Scientist: The target is a bacterial YhcG N-terminal domain-containing protein.

Target sequence: MVYLQIKELMENARKQVSVKINNILVQTYWKIGKIIIEDEQKNNERAEYRKKLLKELSKKLTKEYGKGFSRSNLQNMRQFYLKYPICQTLSGKLSWSHYCEILSISDDKERAFYERDTH

Starting minibinder: MSEKEKIKKRKKKALKRLMKSIKKDNDQLIEFLEEIGLSKEIAYRYLMKNLEEIEKIVLQPIKDEENRKEFKKFIKKLKKEVEKKYQ

Modelled complex:
Amino acid sequence: MVYLQIKELMENARKQVSVKINNILVQTYWKIGKIIIEDEQKNNERAEYRKKLLKELSKKLTKEYGKGFSRSNLQNMRQFYLKYPICQTLSGKLSWSHYCEILSISDDKERAFYERDTH
Amino acid sequence: MSEKEKIKKRKKKALKRLMKSIKKDNDQLIEFLEEIGLSKEIAYRYLMKNLEEIEKIVLQPIKDEENRKEFKKFIKKLKKEVEKKYQ
């Protein structure tokens, strides 16, 4: 009885921590997308410039922070900001993986272009 | 298969993965709310509002009418499951 009560408490706490981490990550990825788009608007919106920027960012961020900053994922962050330009539409009920699926469904020709290049 | 057909097939697969994942999360949420002992009325309202918010967020960038209809039907099905659970 006591063991099962404690086990359930720990499992619920772990789930709540996971939800909070996901919310922070989603908001962070939105902000990264914003930074990338604002840089493009200041410099050059050509696809070649963006591909070079994302490749360079992917290399540096992966070296410093590890997995999660592939070129494909950075492109997802960029598209995430474009598709959800107001942060208040972000819900803690959806994970980054869910948003990546939504972006894939939303007919993004730029995403198809980068997927072809990475193979 | 044409490039257009390949893209349509990929989007359908992504939609199905999304719906499967949302259903799994909804089932886990139902279990969690029962574990913490919320009243049936409060749990019902929370679950229904949660599904409505998910639908709004998912459909915001999706413009293809066939995919929108399929996702709306999926959400309606999940709402019916919640209604049956909490009568």
């Amino acid at each position: 009885m006591v063991y099962l009560q404690i086990k359930e408490l720990m499992e619920n706490a772990r789930k709540q921590v996971s939800v909070k981490i996901n919310n922070i990550l989603v908001q962070t990825y939105w902000k990264i997308g914003k930074i990338i788009i604002e840089d493009e608007q200041k410099n050059n919106e050509r696809a070649e410039y963006r591909k070079k920027l994302l490749k360079e960012l992917s290399k540096k961020l992966t070296k410093e922070y590890g997995k999660g900053f592939s070129r494909s994922n950075l492109q997802n962050m960029r598209q995430f900001y474009l598709k959800y330009p107001i942060c208040q539409t972000l819900s803690g009920k959806l994970s980054w993986s869910h948003y990546c699926e939504i972006l894939s469904i939303s007919d993004d020709k730029e995403r198809a272009f980068y997927e072809r290049d990475t193979h | 298969m044409s490039e257009k057909e390949k893209i349509k097939k990929r989007k359908k697969k992504a939609l199905k993965r999304l719906m499967k994942s949302i259903k799994k999360d909804n089932d886990q949420l139902i279990e969690f709310l029962e574990e913490i002992g919320l009243s049936k009325e409060i749990a019902y309202r929370y679950l229904m509002k949660n599904l409505e918010e998910i639908e709004k967020i998912v459909l915001q960038p999706i413009k293809d009418e066939e995919n929108r209809k399929e996702f709306k039907k999926f959400i309606k099905k999940l709402k019916k499951e919640v209604e049956k659970k909490y009568q």

Colleague: All structures and binding effects here are computed, not measured.

Scientist: What do the binder mutations E35K in helix 1 and I57E in helix 2 do?

Colleague: Predicted affinity is higher, and this mutant becomes the current lead. K35 only grazes the target's E8 and E11. E57 keeps the isoleucine's backbone hydrogen bond to target Y84 and its packing against Y84, L94 and Y99. It also reaches the target's L90 and hydrogen-bonds to S91 and Y99. A carboxylate plausibly suits those polar groups, though the two mutations share the credit.

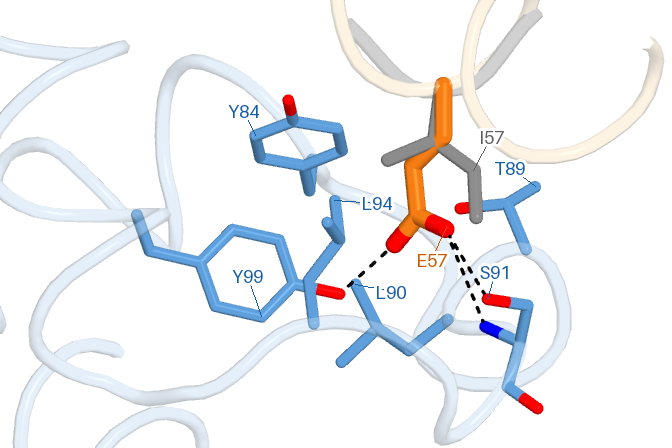
I57E beside target Y84, S91, L94 and Y99, with the old side chain gray, the new one orange and target residues blue. These views use one predicted model apiece and draw its polar contacts as dashes; some don't hold up in repeat predictions, and the text doesn't count them.

Scientist: What about A14Y, in helix 1?

Colleague: Predicted binding is reduced. The alanine sits against target I105, and tyrosine adds contact with S104, but the binder's R17 stops packing against target E101. The ring may crowd a spot better suited to a small residue.

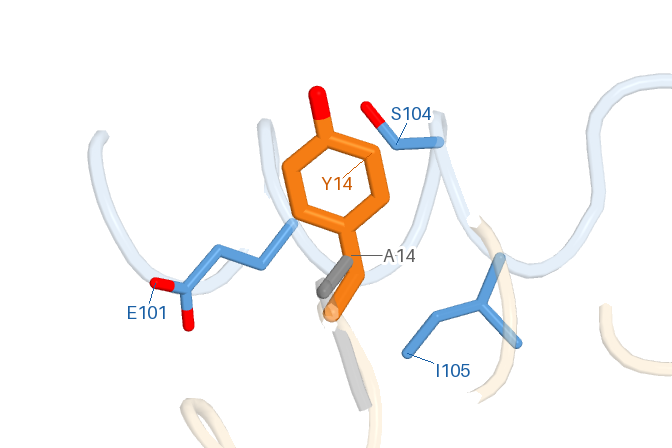
A14Y near target E101, S104 and I105.

Scientist: Suppose we combine K35E with E53A and V58F in helix 2.

Colleague: That is predicted to be very damaging, and no reliable bound structure emerges. In the current lead, V58 rests on target I102, while K35 and E53 make only marginal contact. Phenylalanine might be too bulky there, but it isn't tested alone.

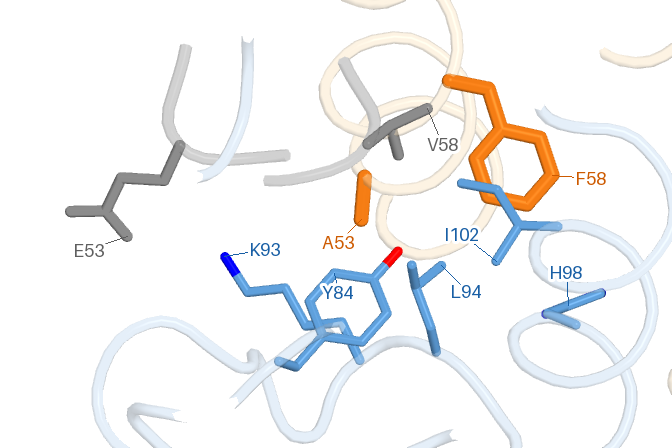
V58F and E53A with target K93, L94 and I102.

Scientist: And K11Q, in helix 1?

Colleague: Predicted binding is essentially unchanged, so the current lead stays. Both side chains lie against target I105, and a hydrogen bond shifts from the backbone of target D107 to that of I105. Elsewhere, binder N50 gains a hydrogen bond to target K93, while binder E57 loses its packing with target Y84. The trades may cancel.

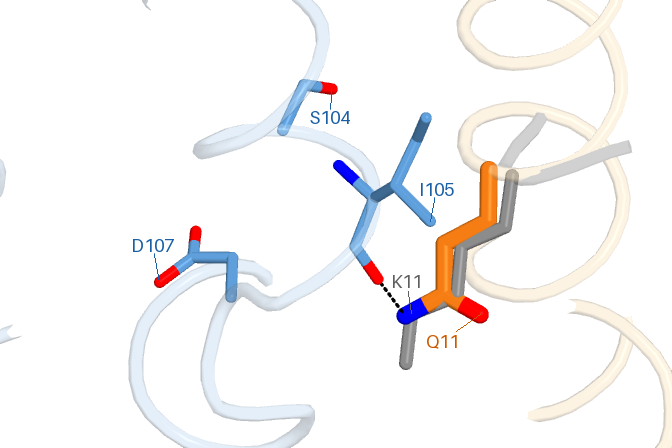
K11Q beside target I105 and D107.

Scientist: How does F32H fare, further along that helix?

Colleague: It is superior by the score and becomes the current lead. Phenylalanine packs against target N12, whereas histidine just brushes N12 and K15. Lighter contact doesn't explain the gain, though a more polar ring may suit these polar neighbors.

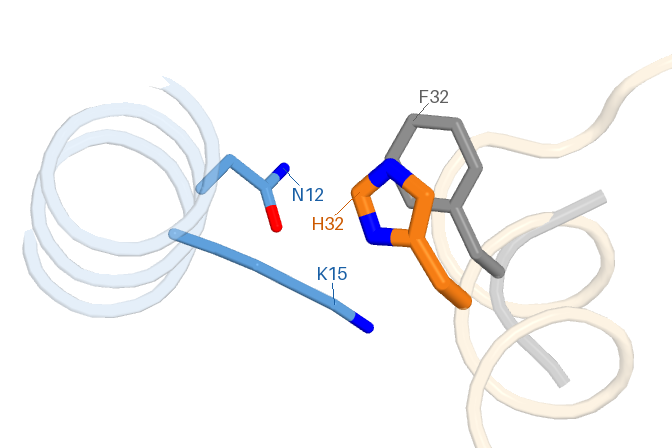
F32H with target N12 and K15.

Scientist: What happens with L18Y, P61Q and N67I together?

Colleague: Predicted affinity is much lower, with no dependable placement of the binder. All three replace interface residues. L18 in helix 1 nestles among target H98, E101 and I102. P61, in the loop after helix 2, meets target K83, Y84, I102 and S106, and N67 in helix 3 touches target I105. Any of these fits could be disrupted.

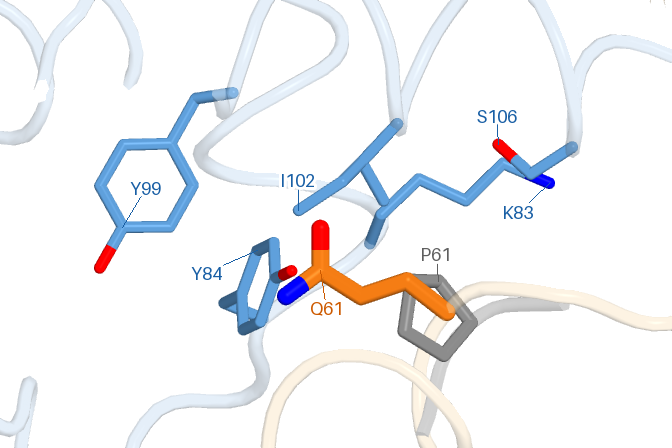
P61Q overlaid on the earlier design's pose, near target K83, Y84, I102 and S106.

Scientist: How about K11V, L15I and L18M, all in helix 1?

Colleague: They are predicted to destabilize the complex greatly. Valine cannot make K11's hydrogen bond to the target's D107 backbone or its salt bridge to D108. I15 still meets target I105, and M18 trades target H98 for I105. The lost polar bonds are a plausible cause, although the changed leucines could matter too.

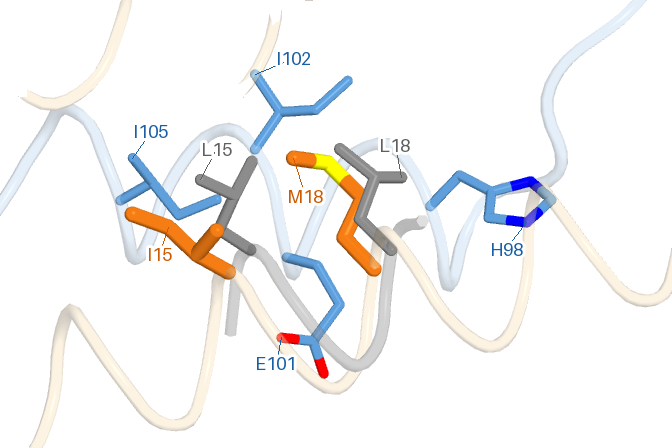
L18M and L15I against target H98, E101, I102 and I105.

Scientist: What do R17I and I22A give, on the same helix?

Colleague: A mutant far inferior by the score, whose binding position is uncertain. R17 lies against target E101 and forms a salt bridge that isoleucine cannot supply. I22 only skims target H98, but shrinking it may also contribute.

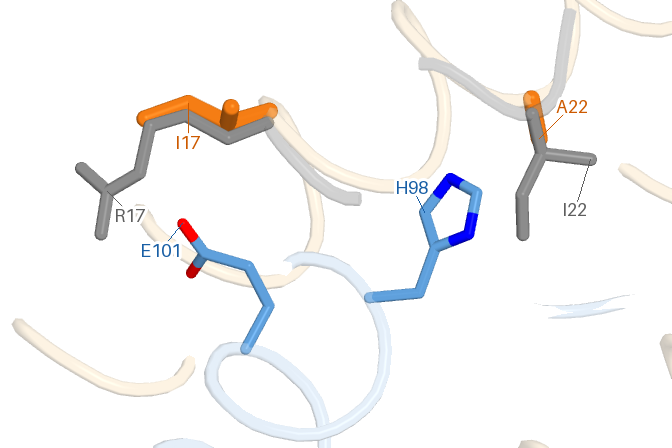
R17I and I22A overlaid on the earlier design's pose, with target H98 and E101.

Scientist: And H32E, E57I and P61V?

Colleague: Predicted binding is reduced. E32 has no lasting target contact. I57 keeps the packing but gives up the hydrogen bonds to target S91 and Y99. V61 loses target S106, and the neighboring binder Q60 loses its hydrogen bond to the target's K83 backbone. This fits a benefit from glutamate at 57 without isolating it.

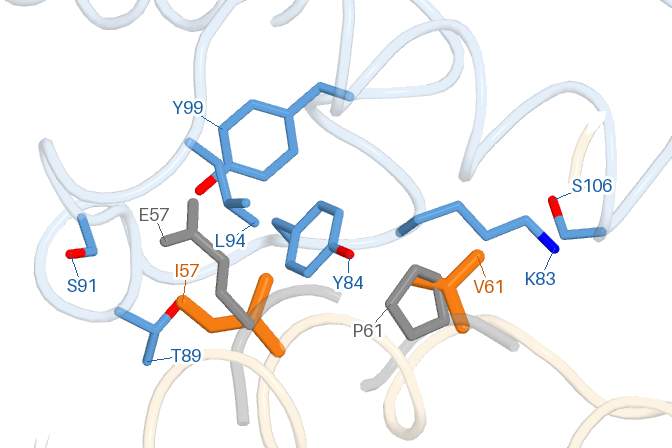
E57I and P61V among target K83, Y84, S91, Y99 and S106.

Scientist: What is the effect of L15N with I22Y?

Colleague: The pair is predicted to be severely damaging, and the complex cannot be modelled with confidence. Asparagine is a poor chemical substitute for the leucine that covers hydrophobic target I105. Tyrosine also adds bulk near target H98, so either could be responsible.

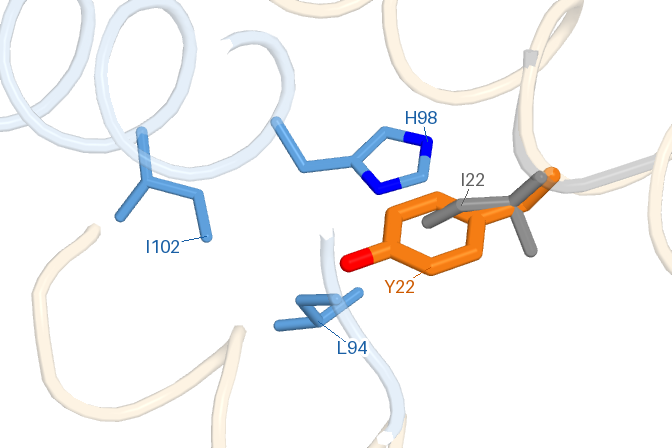
I22Y overlaid on the earlier design's pose, near target L94, H98 and I102.

Scientist: Take A14S with R17P.

Colleague: Predicted affinity is lower. S14 scarcely reaches target I105, and binder K11 stops packing there too. P17 loses the salt bridge and packing with target E101. Proline also lacks the backbone NH that a helix relies on, so it may distort helix 1.

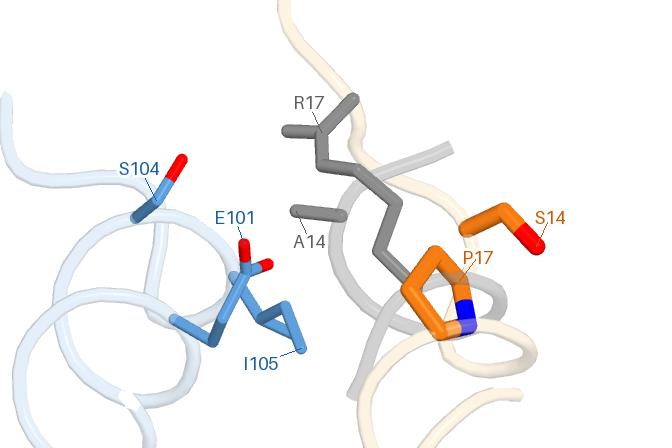
A14S and R17P with target E101, S104 and I105.

Scientist: What does I22V do alone?

Colleague: It is inferior by the score. Both residues make only glancing contact with target H98. Binder D25 even gains a hydrogen bond to that histidine, and binder H32 packs against target K15, so the contacts don't explain the result. Perhaps isoleucine helps support the binder's own fold.

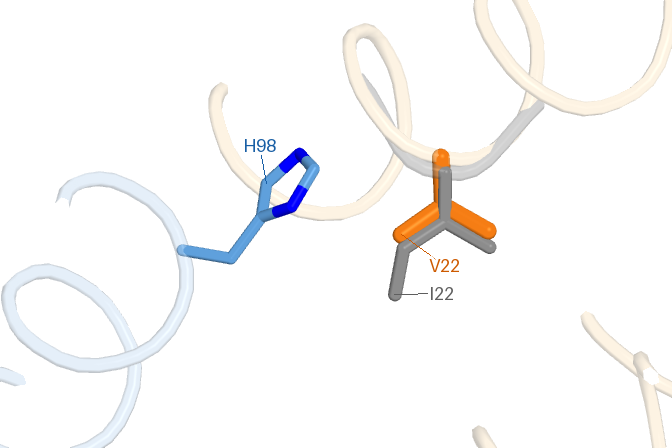
I22V next to target H98.

Scientist: And I7K and I22S in helix 1, plus P61I in the loop?

Colleague: Predicted binding is sharply reduced, leaving no trustworthy arrangement of the two chains. I7 has no stable target contact in the current lead. Serine removes hydrophobic bulk at 22, and replacing proline may reshape the loop that meets target Y84 and I102. Their effects can't be separated.

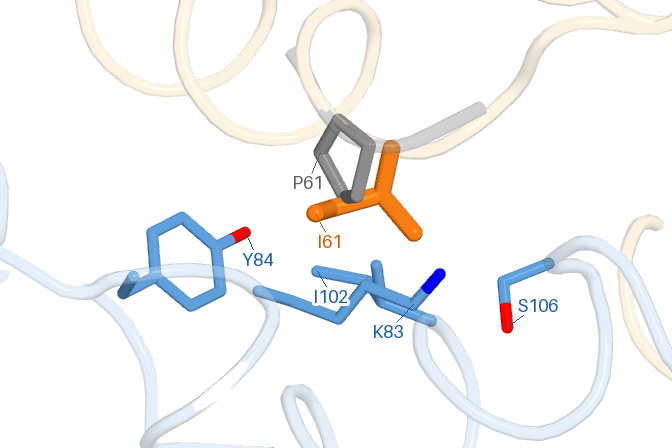
P61I near target K83, Y84, I102 and S106.

Scientist: How do R10L and D25E turn out?

Colleague: These helix 1 mutations are predicted to destabilize the complex markedly, and the binder's placement becomes unreliable. In the current lead, R10 only grazes target S104, as D25 does target H98. Such faint contacts don't account for a loss this large.

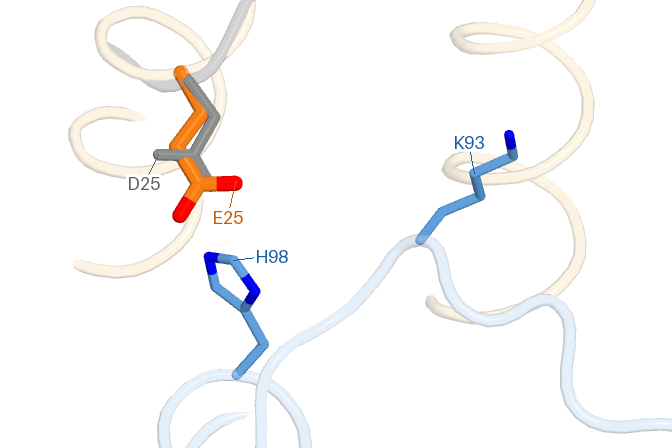
D25E overlaid on the earlier design's pose, with target K93 and H98.

Scientist: What about K11Q paired with E34D?

Colleague: The combination is predicted to be advantageous and becomes the current lead. Q11 gives up the salt bridge to target D108, but its amide hydrogen-bonds to the backbones of both I105 and D107, and it still packs against I105. Binder I7 now meets target K109, while position 34 stays out of contact. K11Q alone was neutral before F32H, so glutamine can't take sole credit.

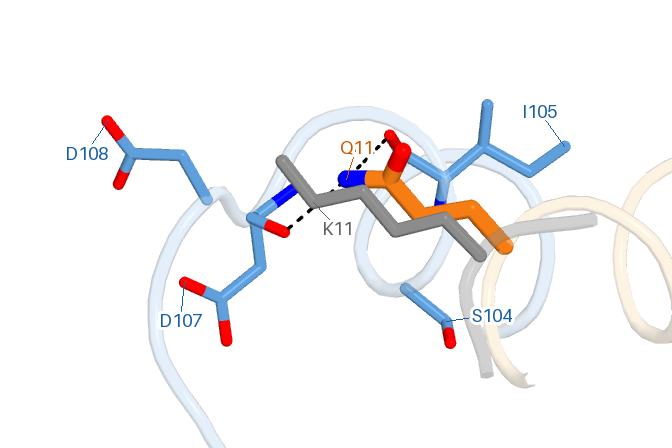
K11Q with target I105, D107 and D108.

Scientist: And D25S?

Colleague: Predicted affinity is lower. Serine, like aspartate, hardly reaches target H98, and binder I7 loses its contact with target K109. The local contacts offer little explanation.

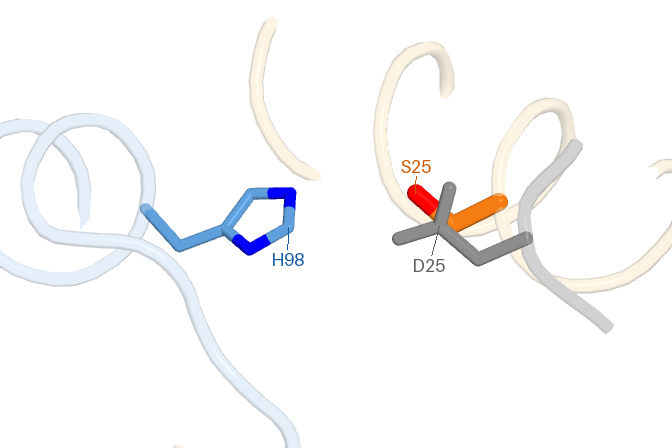
D25S beside target H98.

Scientist: What comes of L18V, with Y46E and Q60L in helix 2?

Colleague: That mutant is inferior by the score. The shorter V18 keeps only target E101, losing H98, I102 and I105. E46 drops the tyrosine's hydrogen bond to target K93, and L60 keeps target Y84 but cannot bond to the K83 backbone. Binder I7, R17 and N50 also lose packing. An underfilled site at 18 is one likely contributor.

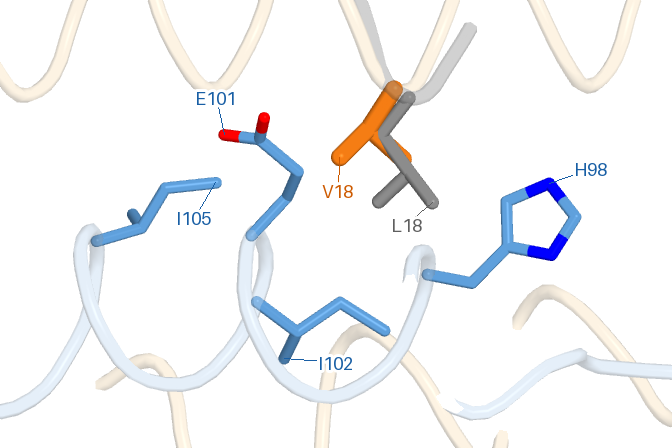
L18V with target H98, E101, I102 and I105.

Scientist: How about K16E in helix 1, with K40N and Y46K in helix 2?

Colleague: Predicted binding is improved, making this the current lead. None of the new residues touches the target consistently. The hydrogen bond from Y46 to target K93 disappears, so it seems dispensable, while binder Q11 gains one to target D108. The benefit may be indirect, and no single mutation can claim it.

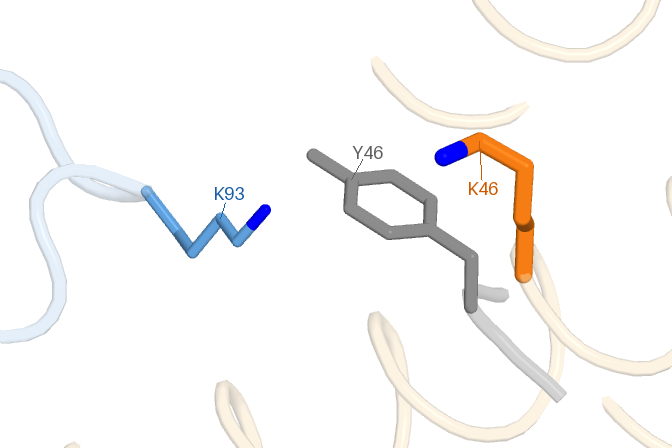
Y46K near target K93.

Scientist: And I62Y, in the loop after helix 2?

Colleague: It is predicted to be highly damaging. Isoleucine touches target I105, and tyrosine spreads onto I102 and S106 as well. However, binder R10 loses the hydrogen bonds it now makes to target S104 and the D107 backbone. The larger ring may push helix 1 out of position.

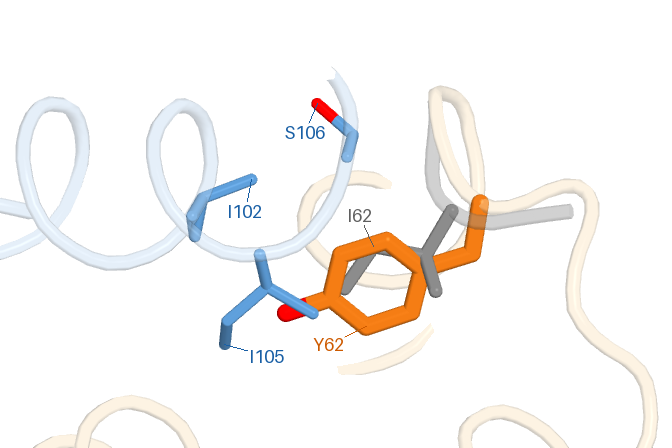
I62Y against target I102, I105 and S106.

Scientist: Which design comes out best overall?

Colleague: The one carrying K11Q, K16E, F32H, E34D, E35K, K40N, Y46K and I57E. Its predicted binding is greatly improved over the start, and its interface is modelled with confidence.

Final minibinder: MSEKEKIKKRQKKALERLMKSIKKDNDQLIEHLDKIGLSNEIAYRKLMKNLEEIEKEVLQPIKDEENRKEFKKFIKKLKKEVEKKYQ

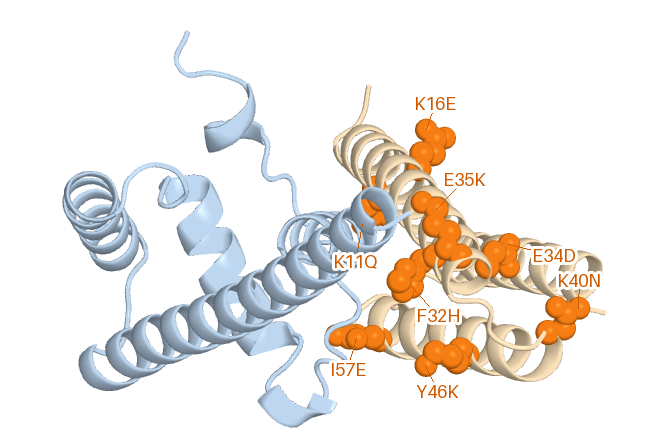
The final complex, with the target pale blue, the binder pale orange and side chains that differ from the start as orange spheres.

Scientist: So what does this target want from a binder?

Colleague: The predictions favor a close-fitting hydrophobic surface over target I102 and I105, supplied by binder A14, L15, L18, V58, P61 and I62. Position 14 does best small, and 62 prefers isoleucine to tyrosine.

Around that surface, they favor matched polar groups. Binder R17 pairs with target E101, and binder S21 bonds to target H98. Binder R10 and Q11 hydrogen-bond along the target's S104 to K109 stretch. On helix 2, E57 combines packing with bonds to target S91 and Y99, while Q60 reaches the target's K83 backbone. Histidine is preferred to phenylalanine at binder position 32, and I22 and D25 are worth keeping despite their light contact.

The predictions argue against aromatic bulk at 14 or 62, even when it adds contacts. They also discourage replacing L18, P61 or R17, though that evidence comes only from combined mutations.